Successive mutations of a minibinder against Cirhin

The starting design was a 63-residue minibinder modelled against Cirhin from Euteleostomi, of which the target sequence may represent a single domain.

Target: MAEFKVHRVRFFDYMPTAIRAMAFNHRTERLAVARADGALEIFNFADNYFQEKVIPGQDGRAAEALCWLGQRLFSAGLNGEITEYDLENLRPRYTVEAYGGPIWSISSNSQGTLLAVGCEDGTVKIFEILEERIQFQRNLDRQKGKIQIDHGVFLLFNW

Starting binder: SDIPEIESATVRRASGGNVIIELRFKNGDVASLLYDEPSNKLFVVLETKDGERYLYMIELPRS

Predicted starting complex, target first:
């Protein structure tokens, strides 16, 4: 028999745009939600189930995919850019172009050292994850699903 | 009735192997569901036609 914990929060007079991506951080119990207008919402599921943070959107920067790495949050979208967020100051930290057209998927390896993005041109771009930035490492042609590189495994889904 | 009929359901895969389901109801409500495999939890964002938003988390049983 299924066990349920249901917590309900009401937001009156709020008119959100469509949800484009969601990602849950099982360690911190935070849910990240990307909206079509480019806004990013962080919900706290560890305590009282509430909207903890909102990062306002920018035109043309709507995310299609989200990825948590520890306390770090990355997004990627149809503008072909990867963004890491400063969740304390509620703004983008930096943006990097992948040069493969729109990005449909993003994933980190299990070690947390590499970030992989699936681009509309059919390639996968691999970036090294550094303390305060990411750095392009290599390009992989026409990849789907599970990818193993440098002892890391990525789960990427085709668009 | 108490639960509106579903008009459509769209399923897509998200990064990391997660699945996102969008349910559109005949009454205009929209629910977005995320199954998070590592935690075995189902997250629901329900947005009503009247502009209300509800958050649910459902812990699924493990076999």
């Amino acid at each position: 028999m299924a066990e349920f914990k249901v917590h309900r929060v009401r937001f009156f007079d709020y008119m959100p745009t469509a949800i484009r991506a969601m990602a849950f951080n099982h360690r911190t119990e935070r849910l990240a939600v990307a909206r079509a207008d480019g806004a990013l919402e962080i919900f706290n599921f560890a305590d009282n189930y509430f909207q903890e943070k909102v990062i306002p959107g920018q035109d043309g920067r709507a995310a299609e995919a989200l990825c948590w790495l520890g306390q770090r949050l990355f997004s990627a979208g149809l503008n072909g850019e990867i963004t890491e967020y400063d969740l304390e100051n509620l703004r983008p930290r930096y943006t990097v172009e992948a040069y493969g057209g729109p990005i449909w998927s993003i994933s980190s390896n299990s070690q947390g050292t590499l970030l992989a993005v699936g681009c509309e041109d059919g390639t996968v771009k691999i970036f090294e994850i550094l303390e305060e930035r990411i750095q392009f490492q290599r390009n992989l042609d026409r990849q789907k699903g599970k990818i193993q590189i440098d002892h890391g495994v990525f789960l990427l889904f085709n668009w | 009735s108490d639960i509106p009929e579903i008009e459509s359901a769209t399923v897509r895969r998200a990064s990391g192997g997660n699945v996102i389901i969008e349910l559109r109801f005949k009454n205009g409500d929209v629910a977005s569901l995320l199954y998070d495999e590592p935690s075995n939890k189902l997250f629901v964002v329900l947005e009503t036609k009247d502009g209300e938003r509800y958050l649910y988390m459902i812990e699924l049983p493990r076999s």

Residues are numbered along each chain. The binder lay against the target mainly through its five strands. Strand 5 ran alongside the target's N-terminal segment, while binder I20, L34, F43, L55 and M57 covered a largely hydrophobic surface that included target M22, F24, L31, F45 and Y49. Binder E47 formed a salt bridge with target R35.

All structures and changes in binding were computed predictions, and none was checked by experiment. Each round introduced mutations into the best binder so far, called the parent, and was judged against it.

Round 1. The mutation S39→N replaced a loop serine that only grazed target F24. The variant was predicted to bind better and became the parent. N39 formed a hydrogen bond with target H26, and binder L34 and L55 gained packing on target F24 and Y49, respectively, although a salt bridge from binder K41 to target E29 was lost. The longer amide probably reached a polar partner that serine could not.

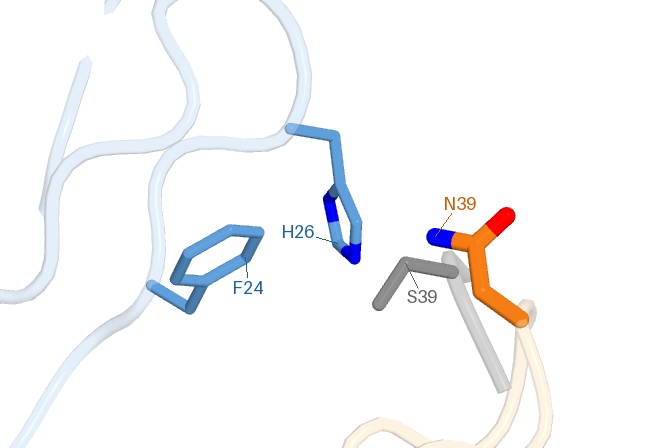
S39→N is shown with target F24 and H26, with the old side chain in gray, the new one in orange and target residues in blue. Throughout, dashed lines are the polar contacts of just the one model drawn; a bond that most other predictions lack is treated as absent in the text.

Round 2. S32→Q altered a strand 3 serine that rested against target I19 and M22. Predicted binding was far worse, and the parent was retained. The complex could not be modelled reliably, so no new contacts could be assigned. A long polar side chain may have been hard to accommodate against these hydrophobic residues.

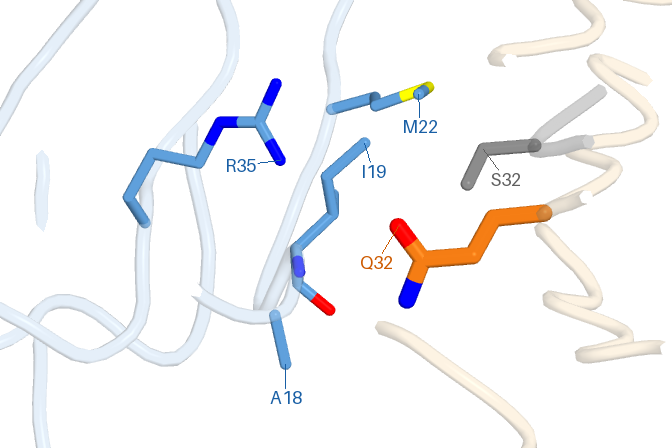
S32→Q is shown with target A18, I19, M22 and R35.

Round 3. R12→F, S32→M and E52→P were combined. R12 had hydrogen-bonded to the backbone of target R20, S32 had contacted target I19 and M22, and E52 had formed a salt bridge with target R10. This variant was predicted to bind far worse and was discarded. Its placement was uncertain. Phenylalanine cannot replace arginine's hydrogen bond, and proline can disrupt a strand, but no mutation could be singled out.

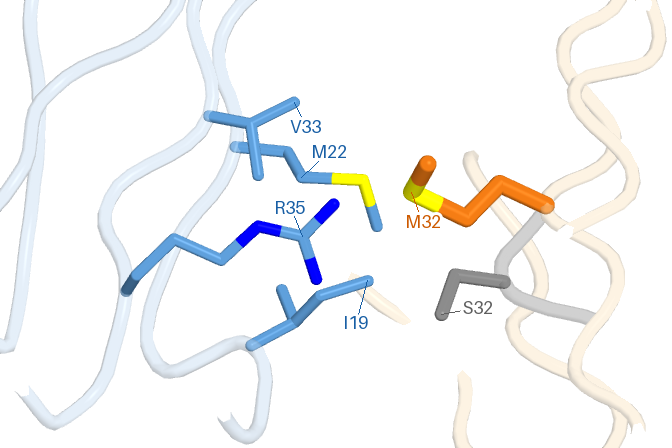
S32→M is shown with target I19, M22, V33 and R35.

Round 4. S32→V placed a small hydrophobic residue where serine met target I19 and M22. The variant was predicted to bind worse and was not kept. Valine touched the same residues, so the contacts did not explain the decline. The site may favor serine's small size or its hydroxyl.

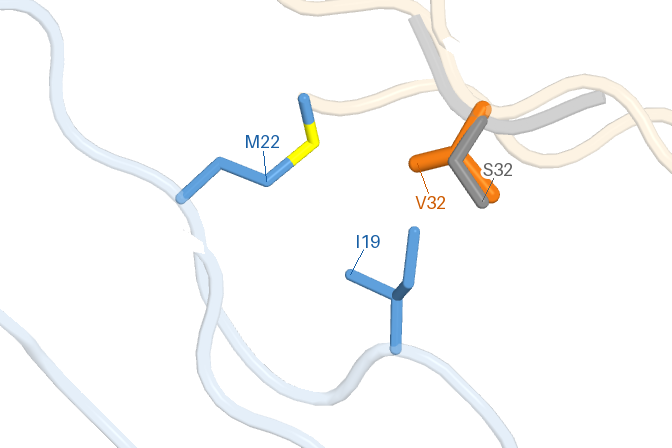
S32→V is shown with target I19 and M22.

Round 5. F43→V, E47→F and R53→H were introduced together. F43 had packed against target F24 and F45, while E47 had touched target P16 and paired with R35. R53 had contacted target F11, Y14 and F43 and paired with E41, despite lying near the like-charged R35. Binding was predicted to be far worse, and the parent stood. No dependable arrangement emerged, plausibly because aromatic packing and salt bridges were removed at once.

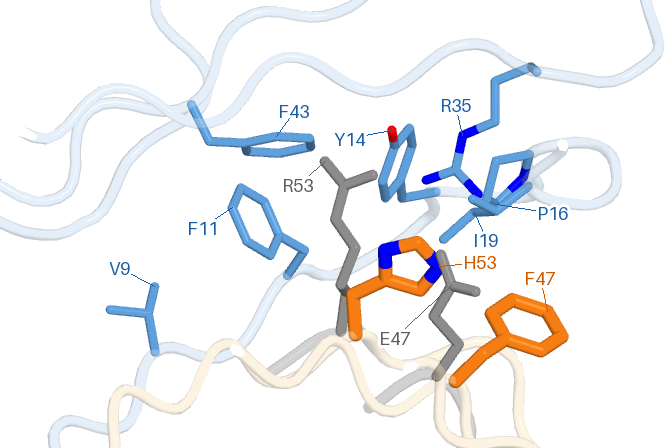
R53→H and E47→F are shown with target V9, F11, Y14, P16, I19, R35 and F43.

Round 6. S32→F, D36→E and Y56→Q changed residues that contacted target I19 and M22, target H26, and target V6, respectively. The combination was predicted to bind worse and was dropped. F32 kept serine's partners and E36 preserved the hydrogen bond to H26, but Q56 left V6 and only brushed target F45 and Y49. Binder L34 also lost target F24. Reduced hydrophobic packing may have contributed, although position 32 had already proved sensitive by itself.

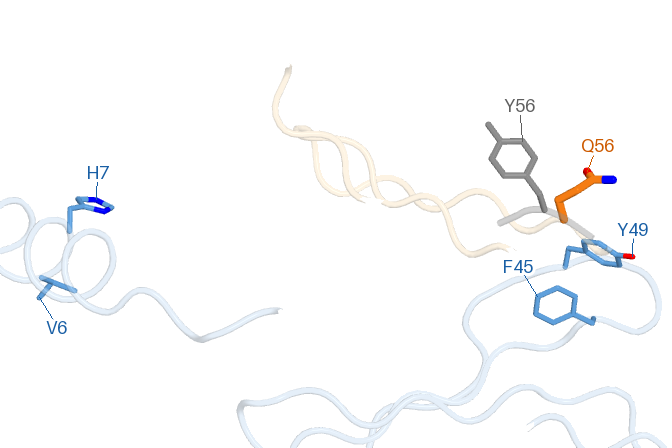
Y56→Q is shown with target V6, H7, F45 and Y49.

Round 7. N39→Q, F43→L and E47→W replaced the residues that bonded to target H26, packed on target F24 and F45, and paired with target R35, respectively. The variant was predicted to bind far worse and was set aside. Its position on the target was unresolved. As in round 5, the binder had lost both the F43 ring and the E47 charge, a possible common cause.

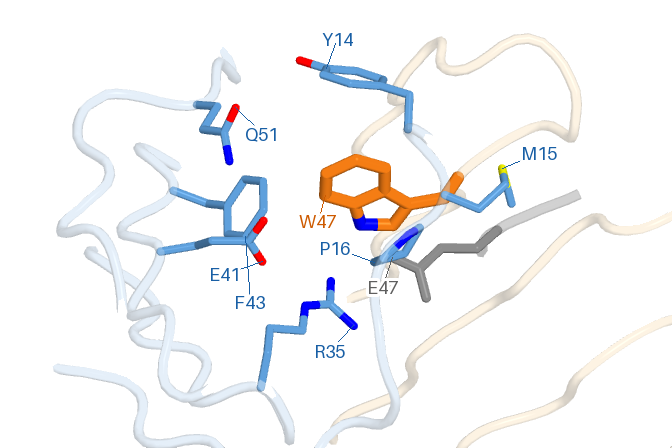
E47→W is shown with target Y14, M15, P16, R35, E41, F43 and Q51.

Round 8. R13→P replaced a strand 1 arginine that lay against target F157 and N158. This mutation was predicted to improve binding and was carried forward. Proline retained the F157 contact, while the hydrogen bond from binder S15 moved from the backbone of target I106 to that of L66. Binder R53 lost its packing on target Y14. Proline may have restrained the strand favorably, but the contacts offered no clear explanation.

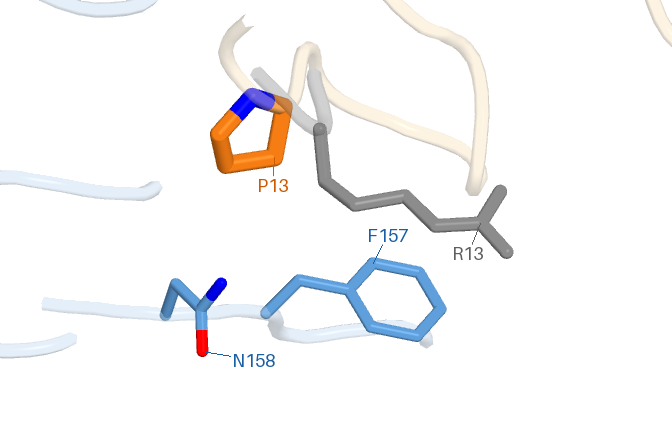
R13→P is shown with target F157 and N158.

Round 9. A14→L enlarged a strand 1 residue that made only slight contact with target M22. The variant was predicted to bind worse, leaving the parent unchanged. Leucine merely skimmed target M22 and F157. Binder S15 returned to target I106, G16 gained a backbone hydrogen bond with target L155, and S32 lost target M22. The leucine seemed to shift its neighbors without packing firmly itself.

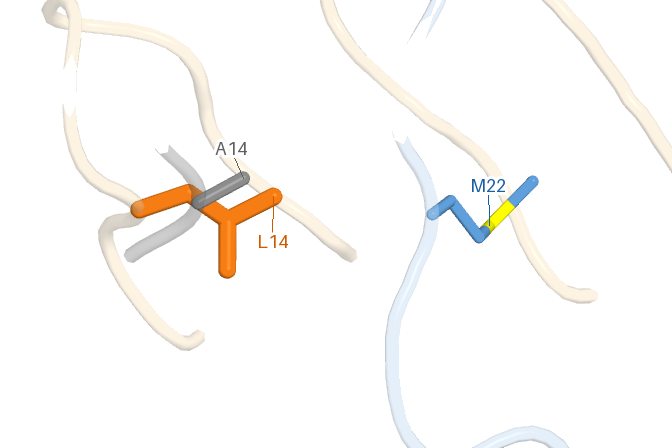
A14→L is shown with target M22.

Round 10. G16→Q, L34→F and D50→A were made together. G16 had grazed target L155, L34 had packed on target M22, A23 and F24, and D50 had had no persistent partner. The predicted binding was far worse, so none was kept. Q16 and A50 made only glancing contacts. F34 held M22 but exchanged A23 and F24 for target L31, and binder S32 lost M22. The ring may have fitted this patch less well than leucine, though its effect was not isolated.

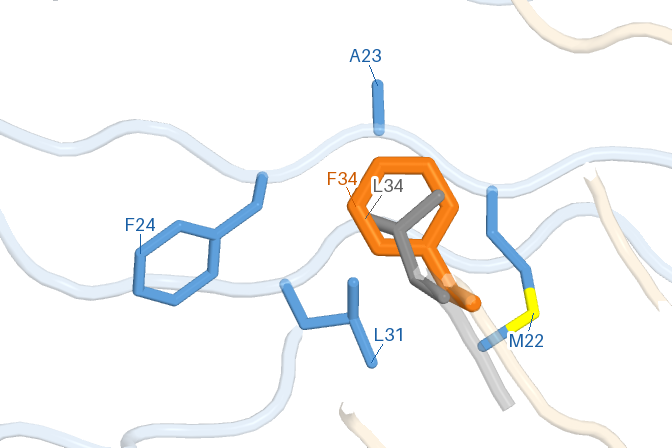
L34→F is shown with target M22, A23, F24 and L31.

Round 11. G17→W, I20→L and V44→F were combined. G17 had lightly touched target L155 and F157, I20 had packed on target A21 and M22, and V44 had brushed target F45. The variant was predicted to bind far worse and was rejected. W17 packed on L155, L20 kept isoleucine's partners, F44 made no lasting contact, and binder L55 lost target F50. These modest changes did not account for so large a decline.

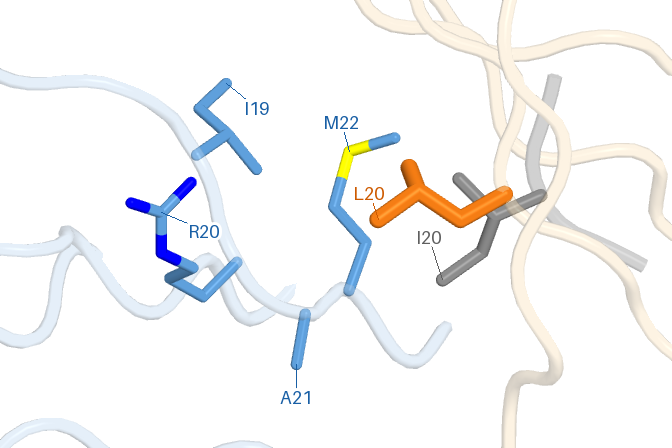
I20→L is shown with target I19, R20, A21 and M22.

Round 12. A14→I, G51→A and E52→W changed residues with little involvement in the parent's interface. A14 had grazed target M22, E52 had grazed target R10, and G51 had had no steady partner. Together they were predicted to bind better, and all three entered the parent. A51 packed on target F11 and formed a backbone hydrogen bond with it, W52 lay across target R8, V9 and R10, and binder E47 also gained F11. I14 made only light contacts. Better pairing of strand 5 with the target's strand was a plausible reason, as alanine is less flexible than glycine, but the credit could not be divided.

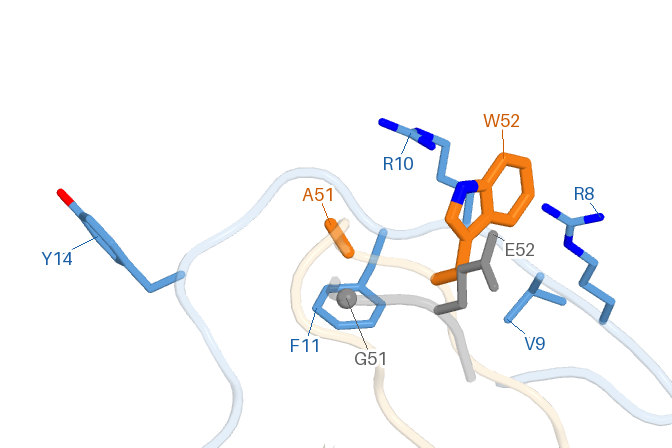
E52→W and G51→A are shown with target R8, V9, R10, F11 and Y14.

Round 13. T48→R replaced a strand 4 threonine at the fringe of target F11. Binding was predicted to be far worse, and threonine was retained. Arginine found no stable partner, and binder E47 and A51 both lost their packing on F11. Threonine, which favors strands, may have supported the local shape, or the added positive charge may have suited this arginine-rich part of the target poorly.

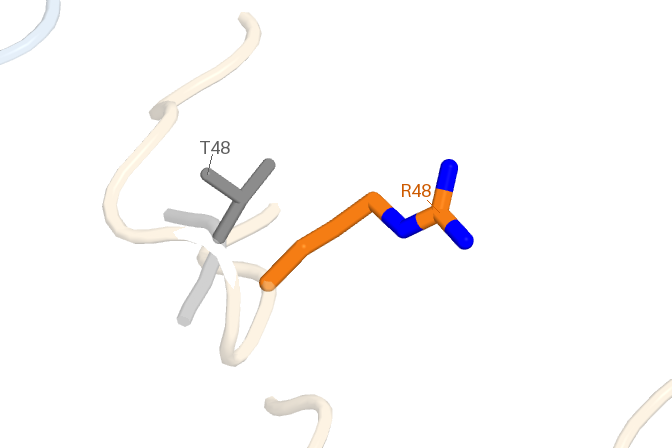
T48→R is shown with no target residue near enough to be drawn.

Round 14. G16→A added a methyl group to a loop residue that lightly touched target F157. The variant was predicted to bind about as well as the parent and was not adopted. Alanine made no consistent contact. Binder Y54 and L55 gained packing on target V6 and H7, respectively, while E47 lost target F11. The position appeared peripheral enough to tolerate a small addition.

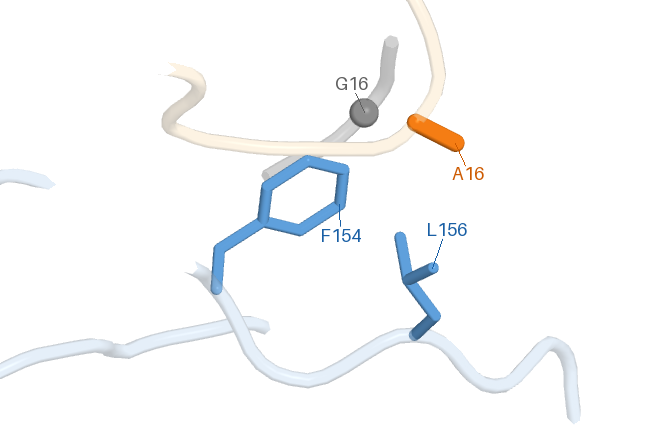
G16→A is shown with target F154 and L156, with the old binder superimposed on the new pose.

Round 15. F43→V shortened the strand 4 residue that packed on target F24, L31 and F45. This variant was predicted to bind worse and was not kept. Valine reached the same partners, but binder E47 lost its packing on target F11 and P16. The smaller side chain probably filled the hydrophobic patch less completely, consistent with the declines in rounds 5 and 7.

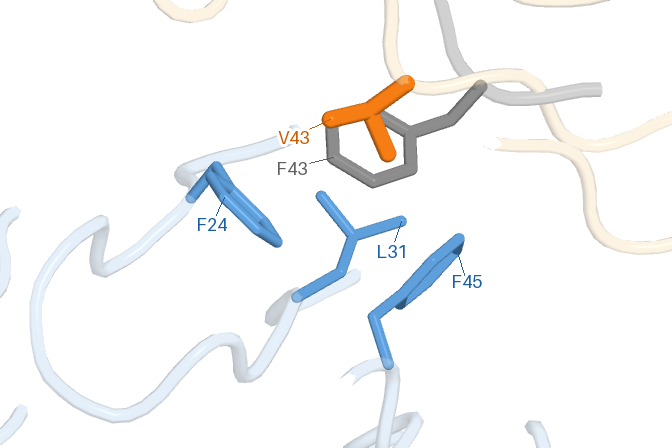
F43→V is shown with target F24, L31 and F45.

Round 16. W52→R replaced the tryptophan lying over target R8, V9 and R10. Predicted binding was essentially unchanged, and the parent was kept. Arginine made no steady contact, and binder E47 and A51 lost their packing on target F11. The tryptophan's contacts therefore seemed dispensable, making it an unlikely sole source of the gain in round 12. Loss of F11 packing alone was also insufficient to explain round 13.

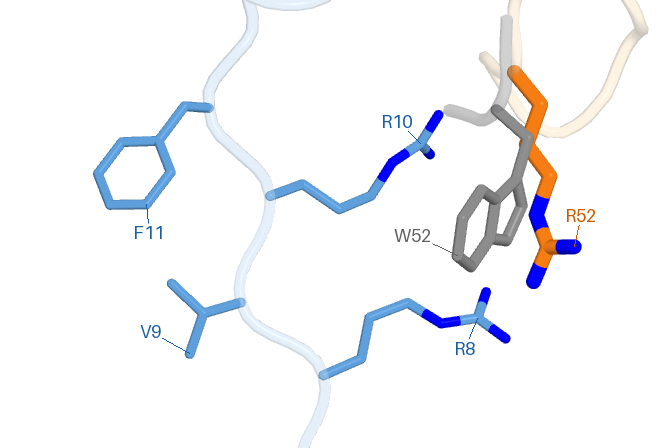
W52→R is shown with target R8, V9, R10 and F11.

The best design was the round 12 variant, carrying S39→N, R13→P, A14→I, G51→A and E52→W. It was predicted to bind far better than the starting design, and its interface was modelled with confidence. However, the earlier contacts of N39 and P13 were not evident in the final model.

Final binder: SDIPEIESATVRPISGGNVIIELRFKNGDVASLLYDEPNNKLFVVLETKDAWRYLYMIELPRS

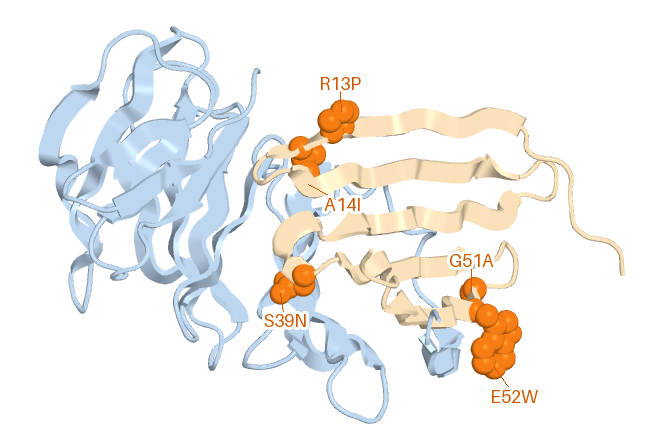
The final complex is shown with the target in pale blue, the binder in pale orange and side chains that differ from the start as orange spheres.

Overall, the predictions favored a binder that paired its backbone with target H7, V9 and F11, through L55, R53 and A51, and covered the adjacent hydrophobic surface. Binder I20 and L34 supplied aliphatic packing around target I19 to M22, while F43, L55 and M57 covered the patch formed by target F24, L31, F45, Y49 and F50. Position 43 did better with an aromatic ring than with valine. Binder E47 supplied a negative charge for target R35, and R12 bonded to the backbone of target R20, although both were changed only in combinations.

At the margins, the predictions favored asparagine at binder position 39 and proline at 13, and tolerated alanine at 16 and either tryptophan or arginine at 52. They argued against enlarging S32, shrinking F43, and placing leucine at 14 or arginine at 48.